# Nanobody substitutions against UPF0102 protein G01um101424_129

The target was UPF0102 protein G01um101424_129, from Bacteria.

Target sequence: MPKVFTSEKQKIGEIGENIAVKFLVKQGFSILDRNYTKKWGEIDIIAEKDNKLYFIEVKSVSRLNLDDVSQETLDQYNPEDNMHPWKLKRLSRTIQTYLLSRNVPEEKEWQFDLLIVFLSLKDKNAKIKVVKDIIL

Starting nanobody (numbered sequentially, not by an antibody scheme): QVQLQESGGGLVQSGGSLRLSCAASRNISSFYEMGWYRQAPGNQRELVASILRFDVIIYVDSVKGRFTISRDIAENTVYLQMNSLNPEDTAVYYCKGKLRENGERYSYWGKGTQVTVSS

Folding the sequences together gives this model.
């Protein structure tokens, strides 16, 4: 169920997550779950493609326009700048809970990705940077 | 070449304790995950406990409160302390390590050590 928005920041985050889902579907992913939540953490999107599980965190970044985003993204992105150890710890525990609770076989491949959604509400467009296979 | 060698298995009476050790031929801090798995006859190999990055420790429900996984970087060894053993813990126990080199993920298994719990 979509959450009821209580602030503009929450609306931007939900827009970004919806954009990420649409992007993933266009790339051939099947969406298995959204906002998988446990007491110790949350996974934004769980998806599957080619018999491989993808655990996905979405970070939304609002911009006036996107003309400079690709250069800034290419030159400066570092997973450590956007993913604190506390968050990685919680994600790791939550992913393991999912794998165990769903009896996912040990040989099943999975990875954790970060999707950064740069969006412009004015221009109604977005660009996505995928940071693949972050080790938890 | 990475080698993992388990030791500490054996025969123990129900209610007893054993401590398994897994010695690695490579610095264990280079593994982003190390863990213990077990396989009873006729069953699939299953996770028992693992240590991930940031000291995330995972146990399956059947061993919580009874087993403790730990590692000692100086001894280059991962341990599994098994207390309050019961016959259903009887299995071959395997050490597994996961590491990344040159952008590729690798998994390594030990040869296993038998744990037998008599009633």
């Amino acid at each position: 169920m979509p959450k009821v928005f209580t602030s503009e920041k929450q609306k931007i985050g939900e827009i970004g997550e919806n954009i990420a889902v649409k992007f993933l579907v266009k790339q051939g992913f099947s969406i298995l779950d959204r906002n998988y939540t446990k007491k110790w953490g949350e996974i934004d999107i769980i998806a599957e493609k080619d018999n491989k599980l993808y655990f996905i965190e979405v970070k939304s970044v609002s911009r006036l326009n996107l003309d400079d985003v690709s250069q800034e993204t290419l030159d400066q992105y570092n997973p450590e700048d956007n993913m604190h150890p506390w968050k990685l710890k919680r994600l790791s525990r939550t992913i393991q809970t999912y794998l165990l609770s769903r009896n996912v076989p040990e040989e099943k491949e999975w990875q954790f990705d970060l999707l950064i959604v740069f969006l412009s509400l004015k221009d109604k467009n977005a660009k996505i940077k995928v940071v693949k296979d972050i080790i938890l | 070449q990475v080698q993992l060698q388990e030791s500490g298995g054996g025969l123990v009476q129900s209610g007893g304790s054993l401590r398994l050790s897994c010695a690695a031929s490579r610095n264990i801090s280079s593994f982003y995950e190390m863990g213990w798995y077990r396989q009873a006859p006729g069953n699939q190999r299953e996770l028992v406990a693992s240590i991930l990055r940031f000291d995330v420790i995972i146990y399956v429900d059947s061993v919580k409160g009874r087993f403790t996984i730990s590692r000692d970087i100086a001894e280059n060894t991962v341990y599994l302390q098994m207390n309050s053993l019961n016959p259903e813990d009887t299995a071959v126990y395997y050490c597994k390590g996961k590491l990344r080199e040159n952008g590729e993920r690798y998994s390594y298994w030990g040869k296993g050590t038998q744990v037998t719990v008599s009633s």

All structures and binding outcomes here were computed predictions, not assay measurements.

## Step 1: R105H

The binder's R105, in CDR3, formed a salt bridge with target D133. With histidine there, the nanobody was a far poorer predicted binder, and no reliable pose emerged. Histidine is shorter and mostly uncharged, so it probably could not sustain the bridge.

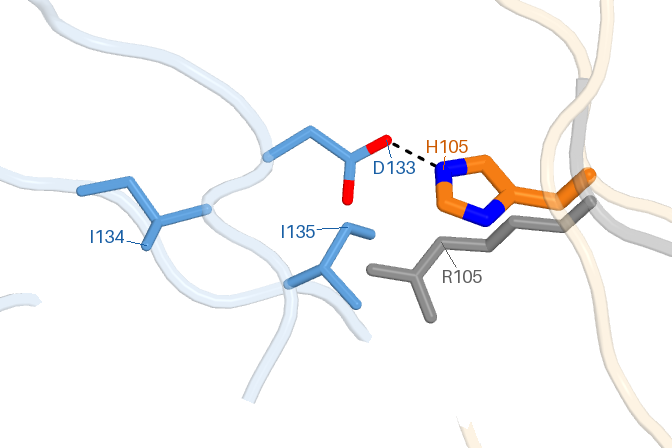
R105H near target D133, I134 and I135, with the old side chain gray, the new one orange and target residues blue. Each close-up shows one of several predicted models, with close polar atoms joined by dashes; the text follows the consensus of the predictions, so the two can differ.

## Step 2: R53I/F54L/R100F

In CDR2, R53 hydrogen-bonded to the backbone of target I135 and lay against I135 and L136, while F54 touched target P85, L88 and K89. R100 in CDR3 bound target D133 through a salt bridge and a backbone hydrogen bond, and also touched I135.

The combination was predicted to impair binding severely. With three contact residues changed and no dependable pose, the cause could not be singled out.

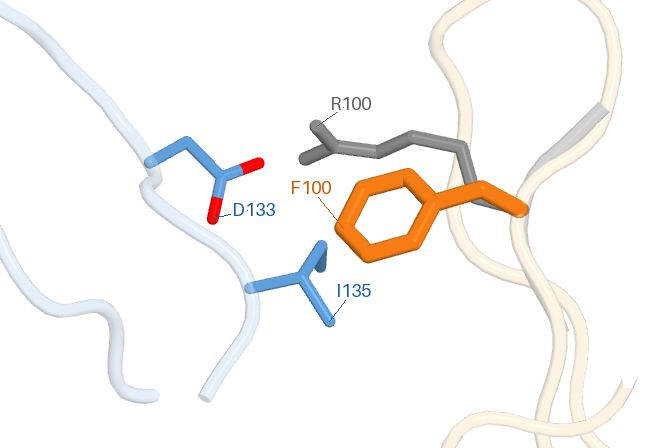
R100F near target D133 and I135, with the variant overlaid on the earlier design's pose.

## Step 3: I57L

The binder's I57, in CDR2, had no consistent contact with the target. Leucine was predicted to be harmful and left the pose uncertain. Contacts did not explain this, though the β-branched isoleucine may have supported the local backbone shape.

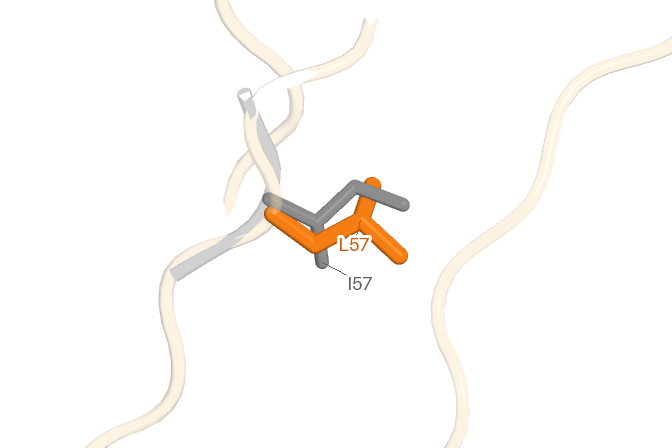
I57L, with no target residue close enough to draw.

## Step 4: R53K/F54Y

The binder's R53 engaged target I135 and L136, and F54 rested on the helix carrying P85, L88 and K89. This variant was a better predicted binder and became the incumbent.

K53 still touched I135 and L136, but the hydrogen bond to I135 gave way to a backbone-to-backbone bond with L136. Y54 contacted L88, K89 and now L136. Closer engagement of the target's terminal leucine may have helped, though neither substitution could be credited alone.

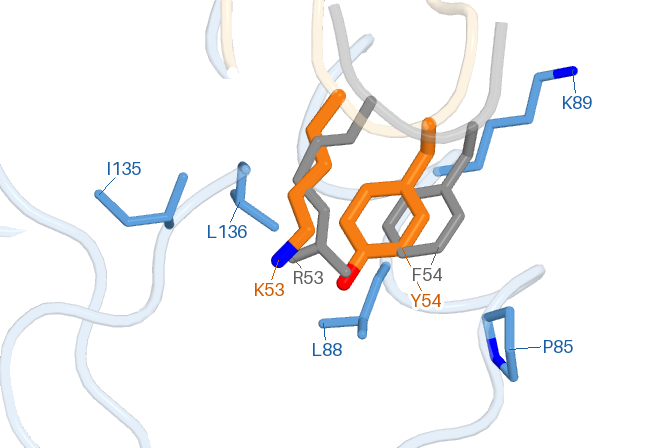
F54Y and R53K near target P85, L88, K89, I135 and L136.

## Step 5: K53R/R100K

The binder's K53 lay against target I135 and L136, and R100 held D133 and touched I135. Exchanging their residue types was predicted to impair binding.

K100 kept all of the arginine's contacts. R53 regained its hydrogen bond to I135 but lost packing there and the backbone bond to L136, and Y54 also let go of L136. The looser hold on the target's tail was one possible cause.

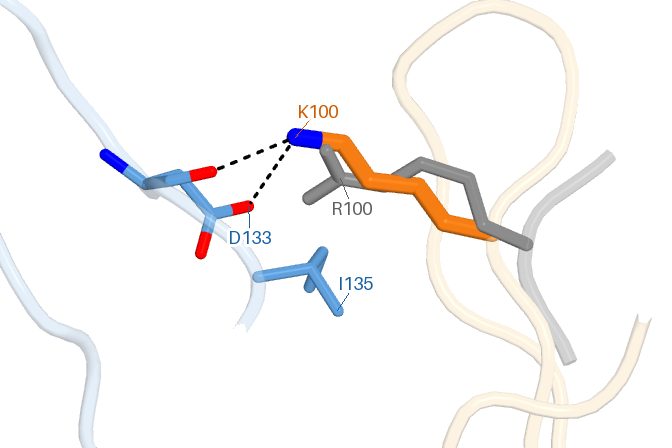
R100K near target D133 and I135.

## Step 6: L52R

The binder's L52, in CDR2, touched only target Q96. Arginine was predicted to be helpful and was carried forward.

R52 kept Q96, reached W110 and hydrogen-bonded to the backbone of L136. Elsewhere, the binder's I58 gained target L100, while K53 stopped packing against I135 and L136. The likely advantage was a long side chain whose guanidinium tip could tie the target's terminus into the same patch as its helix and strand.

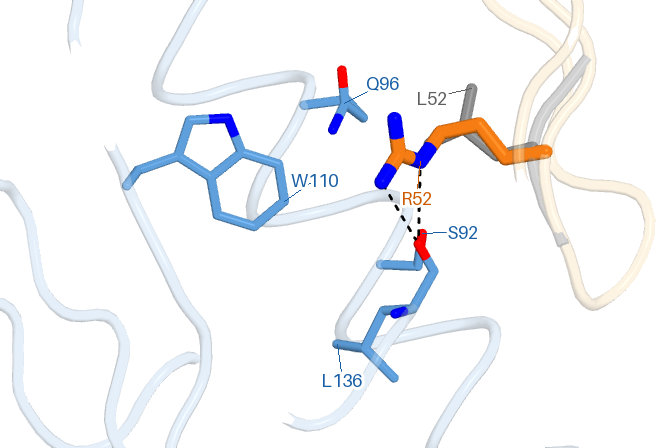
L52R near target S92, Q96, W110 and L136.

## Step 7: Y32V/R52I/R105K

Y32 in CDR1 rested on target I135, R52 spanned Q96, W110 and L136, and R105 paired with D133 while touching I135. The result was a much poorer predicted binder, without a trustworthy pose. All three side chains became shorter, so several contacts may have failed together.

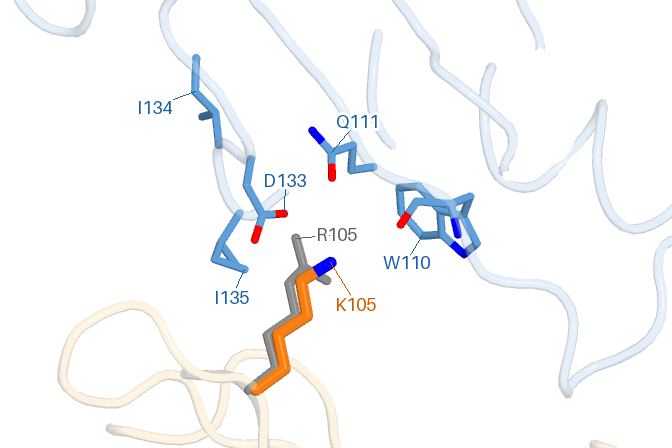
R105K near target W110, Q111, D133, I134 and I135, with the variant overlaid on the earlier design's pose.

## Step 8: R105Q

The binder's R105 made its salt bridge to target D133 and touched I135. Glutamine was predicted to be harmful. Q105 made no lasting target contact, suggesting, as histidine had, that polarity could not replace arginine's charge and reach.

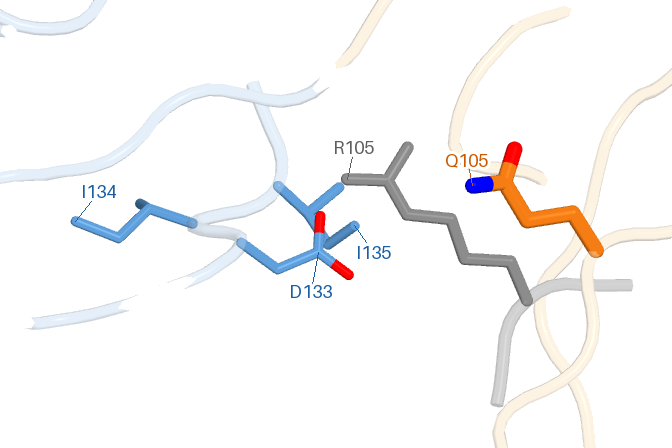
R105Q near target D133, I134 and I135.

## Step 9: R52Q/R100K

The binder's R52 linked target Q96, W110 and L136, while R100 engaged D133 and I135. Together, the substitutions were predicted to impair binding.

Q52 retained only Q96, although K53 recovered its contacts with I135 and L136. K100 again preserved the arginine's contacts. The shorter reach at 52 was a plausible cause, but R100K had now appeared in two setbacks and could have contributed.

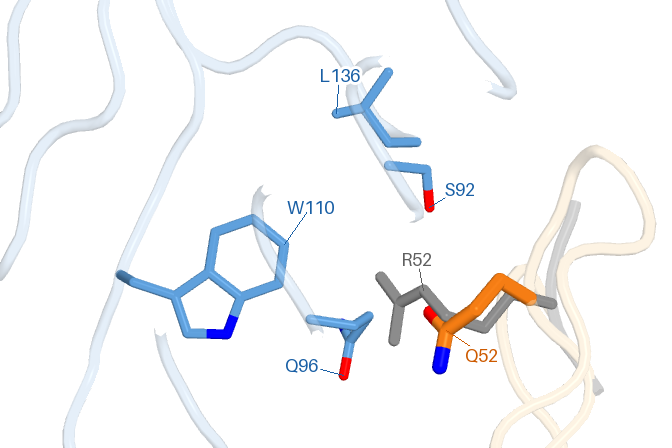
R52Q near target S92, Q96, W110 and L136.

## Step 10: R52K/Y54V/V56A

In CDR2, R52 contacted target Q96, W110 and L136, Y54 covered P85, L88, K89 and L136, and V56 sat against K89, S92 and R93. This set was predicted to be very harmful, and no convincing pose was found. Trimming all three probably removed too much of the surface facing the target's helix.

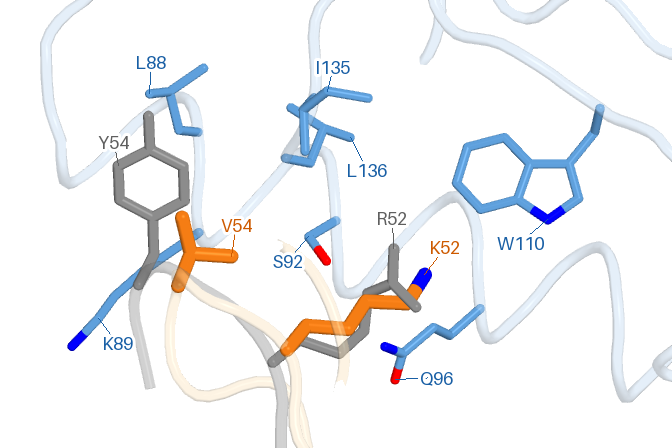
Y54V and R52K near target L88, K89, S92, Q96, W110, I135 and L136.

## Step 11: R52G/R105Q

The binder's R52 held target Q96, W110 and L136, and R105 held D133 and I135. Replacing both gave a far poorer predicted binder with no settled pose. The drop exceeded that of R105Q alone, suggesting that losing the side chain at 52 added to the damage.

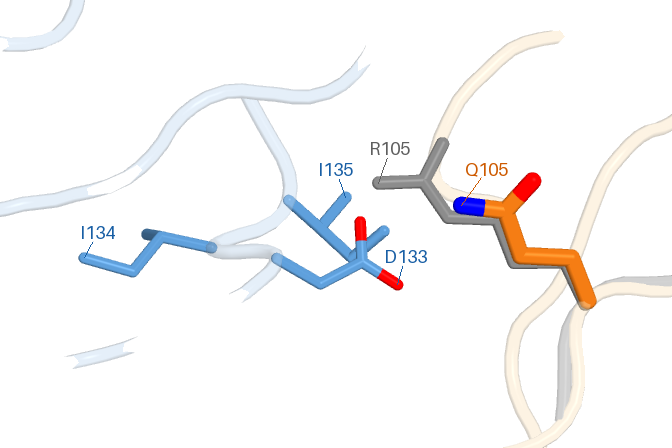
R105Q near target D133, I134 and I135, with the variant overlaid on the earlier design's pose.

## Step 12: D55N

The binder's D55, in CDR2, only grazed target K89. Asparagine was predicted to be harmless but no real gain, so the incumbent stayed. N55 brushed K89 just as lightly, and R105 picked up a hydrogen bond to the backbone of target W110. The negative charge at 55 apparently mattered little.

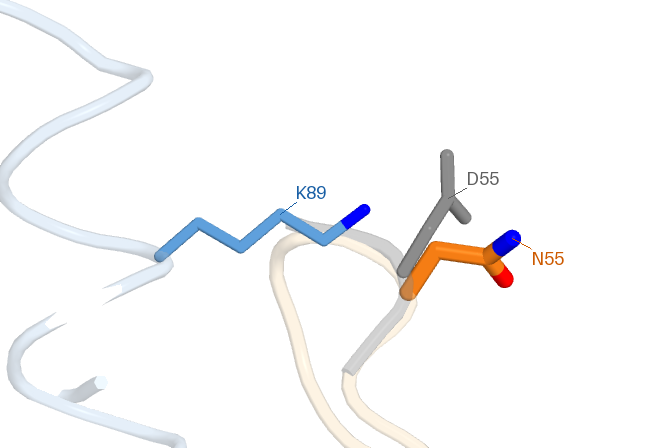
D55N near target K89.

## Step 13: I58T/L99I/R100Y

I58 in CDR2 touched target Q96 and L100. In CDR3, L99 had no persistent target contact, and R100 engaged D133 and I135. The trio was predicted to improve binding and became the incumbent.

T58 kept only target L100, and I99 remained out of contact. Y100 gave up both bonds to D133 but still packed against I135. An aromatic ring may have suited that hydrophobic side chain, with R105 still pairing with D133. However, the contacts showed no clear gain, and no substitution was tested alone.

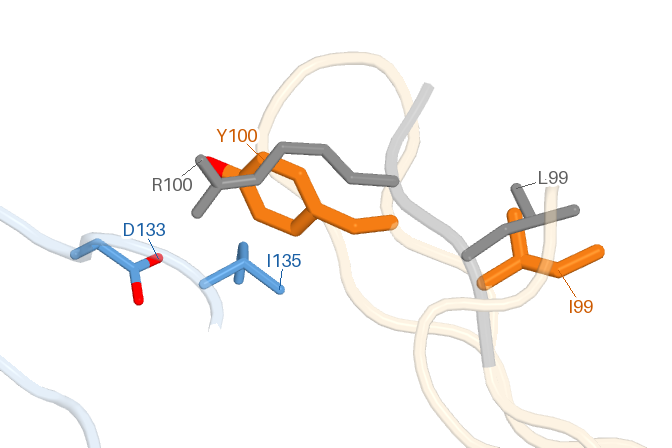
R100Y and L99I near target D133 and I135.

## Step 14: Y32L/K53R/V56T

The binder's Y32 and K53 both touched target I135, and V56 lay against K89, S92 and R93. The changes were predicted to impair binding sharply, leaving no credible pose. Losing the ring at 32 or adding polarity at 56 could have been responsible, but the effects were not separated.

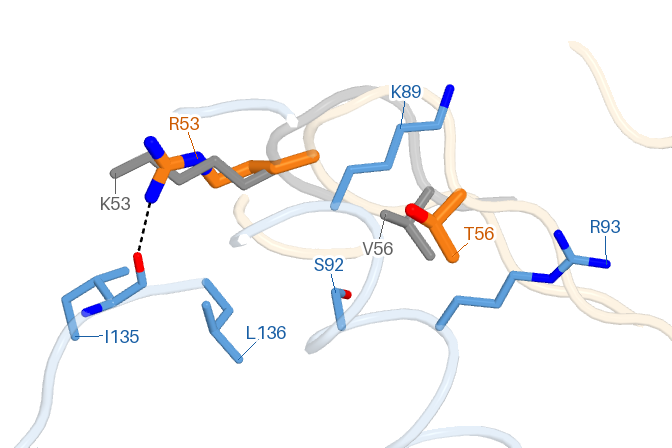
V56T and K53R near target K89, S92, R93, I135 and L136.

## Step 15: R52K/T58V

The binder's R52 bridged target Q96, W110 and L136, and T58 touched target L100. This pair made a poorer predicted binder.

The new lysine reached only Q96, V58 shifted from L100 to Q96, and V56 lost S92. Lysine kept the charge yet missed W110 and L136, hinting that arginine's flat guanidinium group mattered, though T58V may have shared the blame.

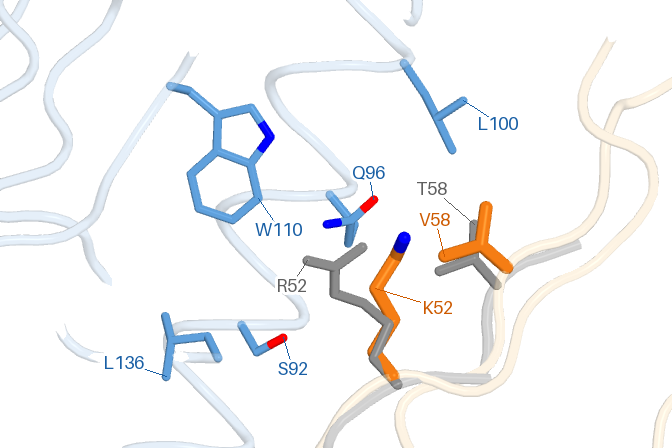
R52K and T58V near target S92, Q96, L100, W110 and L136.

## Step 16: D55E/V56L/R105I

The binder's D55 skimmed target K89, and V56 contacted K89, S92 and R93. R105 paired with D133, close to the like-charged target K52. The substitutions were predicted to be severely harmful, and the pose was unreliable. Isoleucine could not form the salt bridge, a likely cost, and the larger side chains at 55 and 56 may have added crowding.

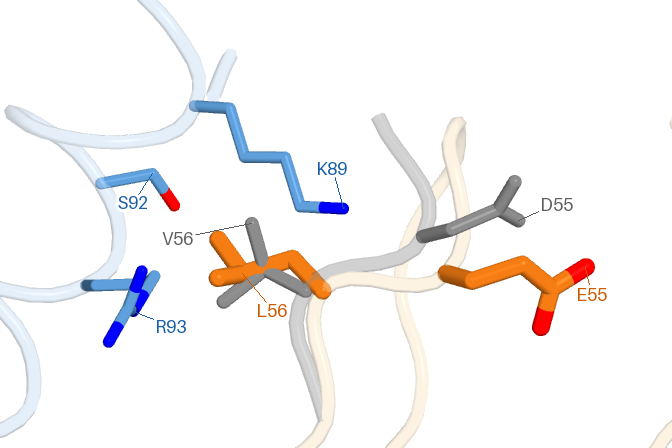
V56L and D55E near target K89, S92 and R93, with the variant overlaid on the earlier design's pose.

## Step 17: Y32F/R52F/V56Y

The binder's Y32 touched target I135, R52 reached Q96, W110 and L136, and V56 met K89, S92 and R93. A far poorer predicted binder resulted.

F32 kept I135, but F52 touched only Q96, and Y56 traded K89 for Q96. Phenylalanine could not donate the hydrogen bond to L136, and tyrosine may have been too bulky against the helix.

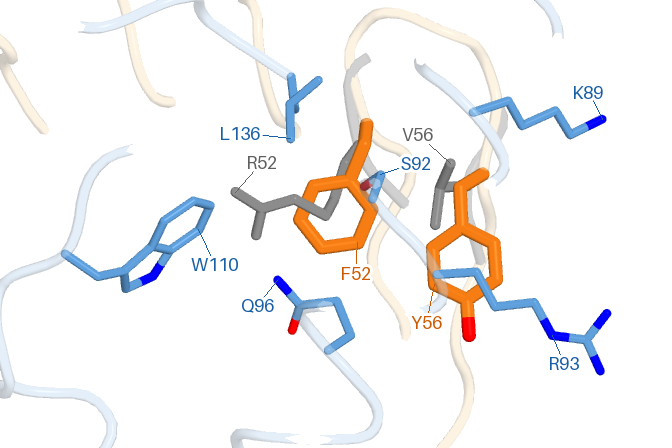
V56Y and R52F near target K89, S92, R93, Q96, W110 and L136.

## Step 18: K53R

The binder's K53 touched target I135. Arginine was predicted to leave binding essentially unchanged, and the incumbent was kept.

R53 added a hydrogen bond to the I135 backbone and contact with L136, so extra contacts did not guarantee a gain. This also suggested that the partner substitutions caused the losses in steps 5 and 14, although the backgrounds differed.

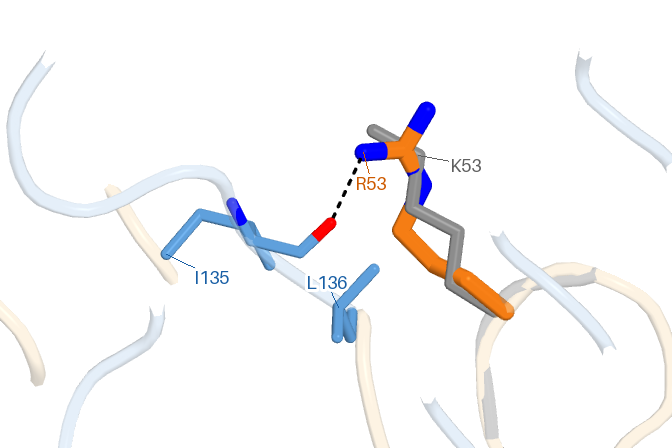
K53R near target I135 and L136.

## The best design and what the target wants

The best design came from step 13 and carried L52R/R53K/F54Y/I58T/L99I/R100Y. It was a far better predicted binder than the start, with moderate confidence in its modelled interface.

Final sequence: QVQLQESGGGLVQSGGSLRLSCAASRNISSFYEMGWYRQAPGNQRELVASIRKYDVITYVDSVKGRFTISRDIAENTVYLQMNSLNPEDTAVYYCKGKIYENGERYSYWGKGTQVTVSS

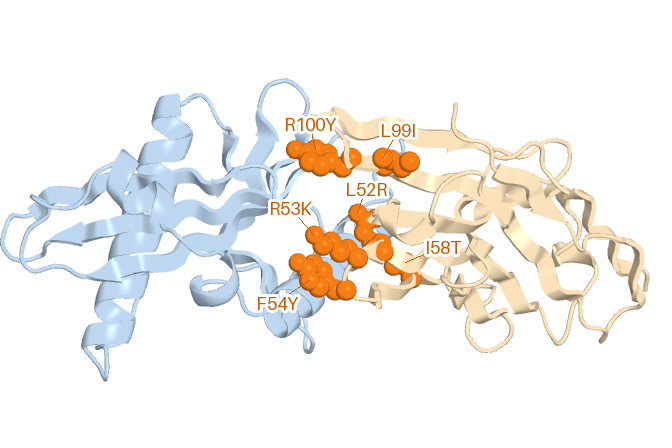
The whole final complex, with the target pale blue, the binder pale orange and side chains that differ from the start as orange spheres.

The predictions favored two binder arginines, each supported by single substitutions: R52, reaching target Q96, W110 and L136, and R105, pairing with target D133.

With less direct support, they favored aromatics at binder positions 32 and 100 against target I135, tyrosine at 54 across P85, L88, K89 and L136, a compact valine at 56 against the helix, and threonine at 58 beside target L100. Lysine or arginine served at 53, and aspartate or asparagine at 55. The binder's Y37 and K96 held target E106 but were never varied.

The predictions argued against replacing either key arginine, shrinking several contact residues at once, or using lysine at 100, though that was only tried in pairs. They also disfavored I57L, a conservative change at a position with no consistent target contact.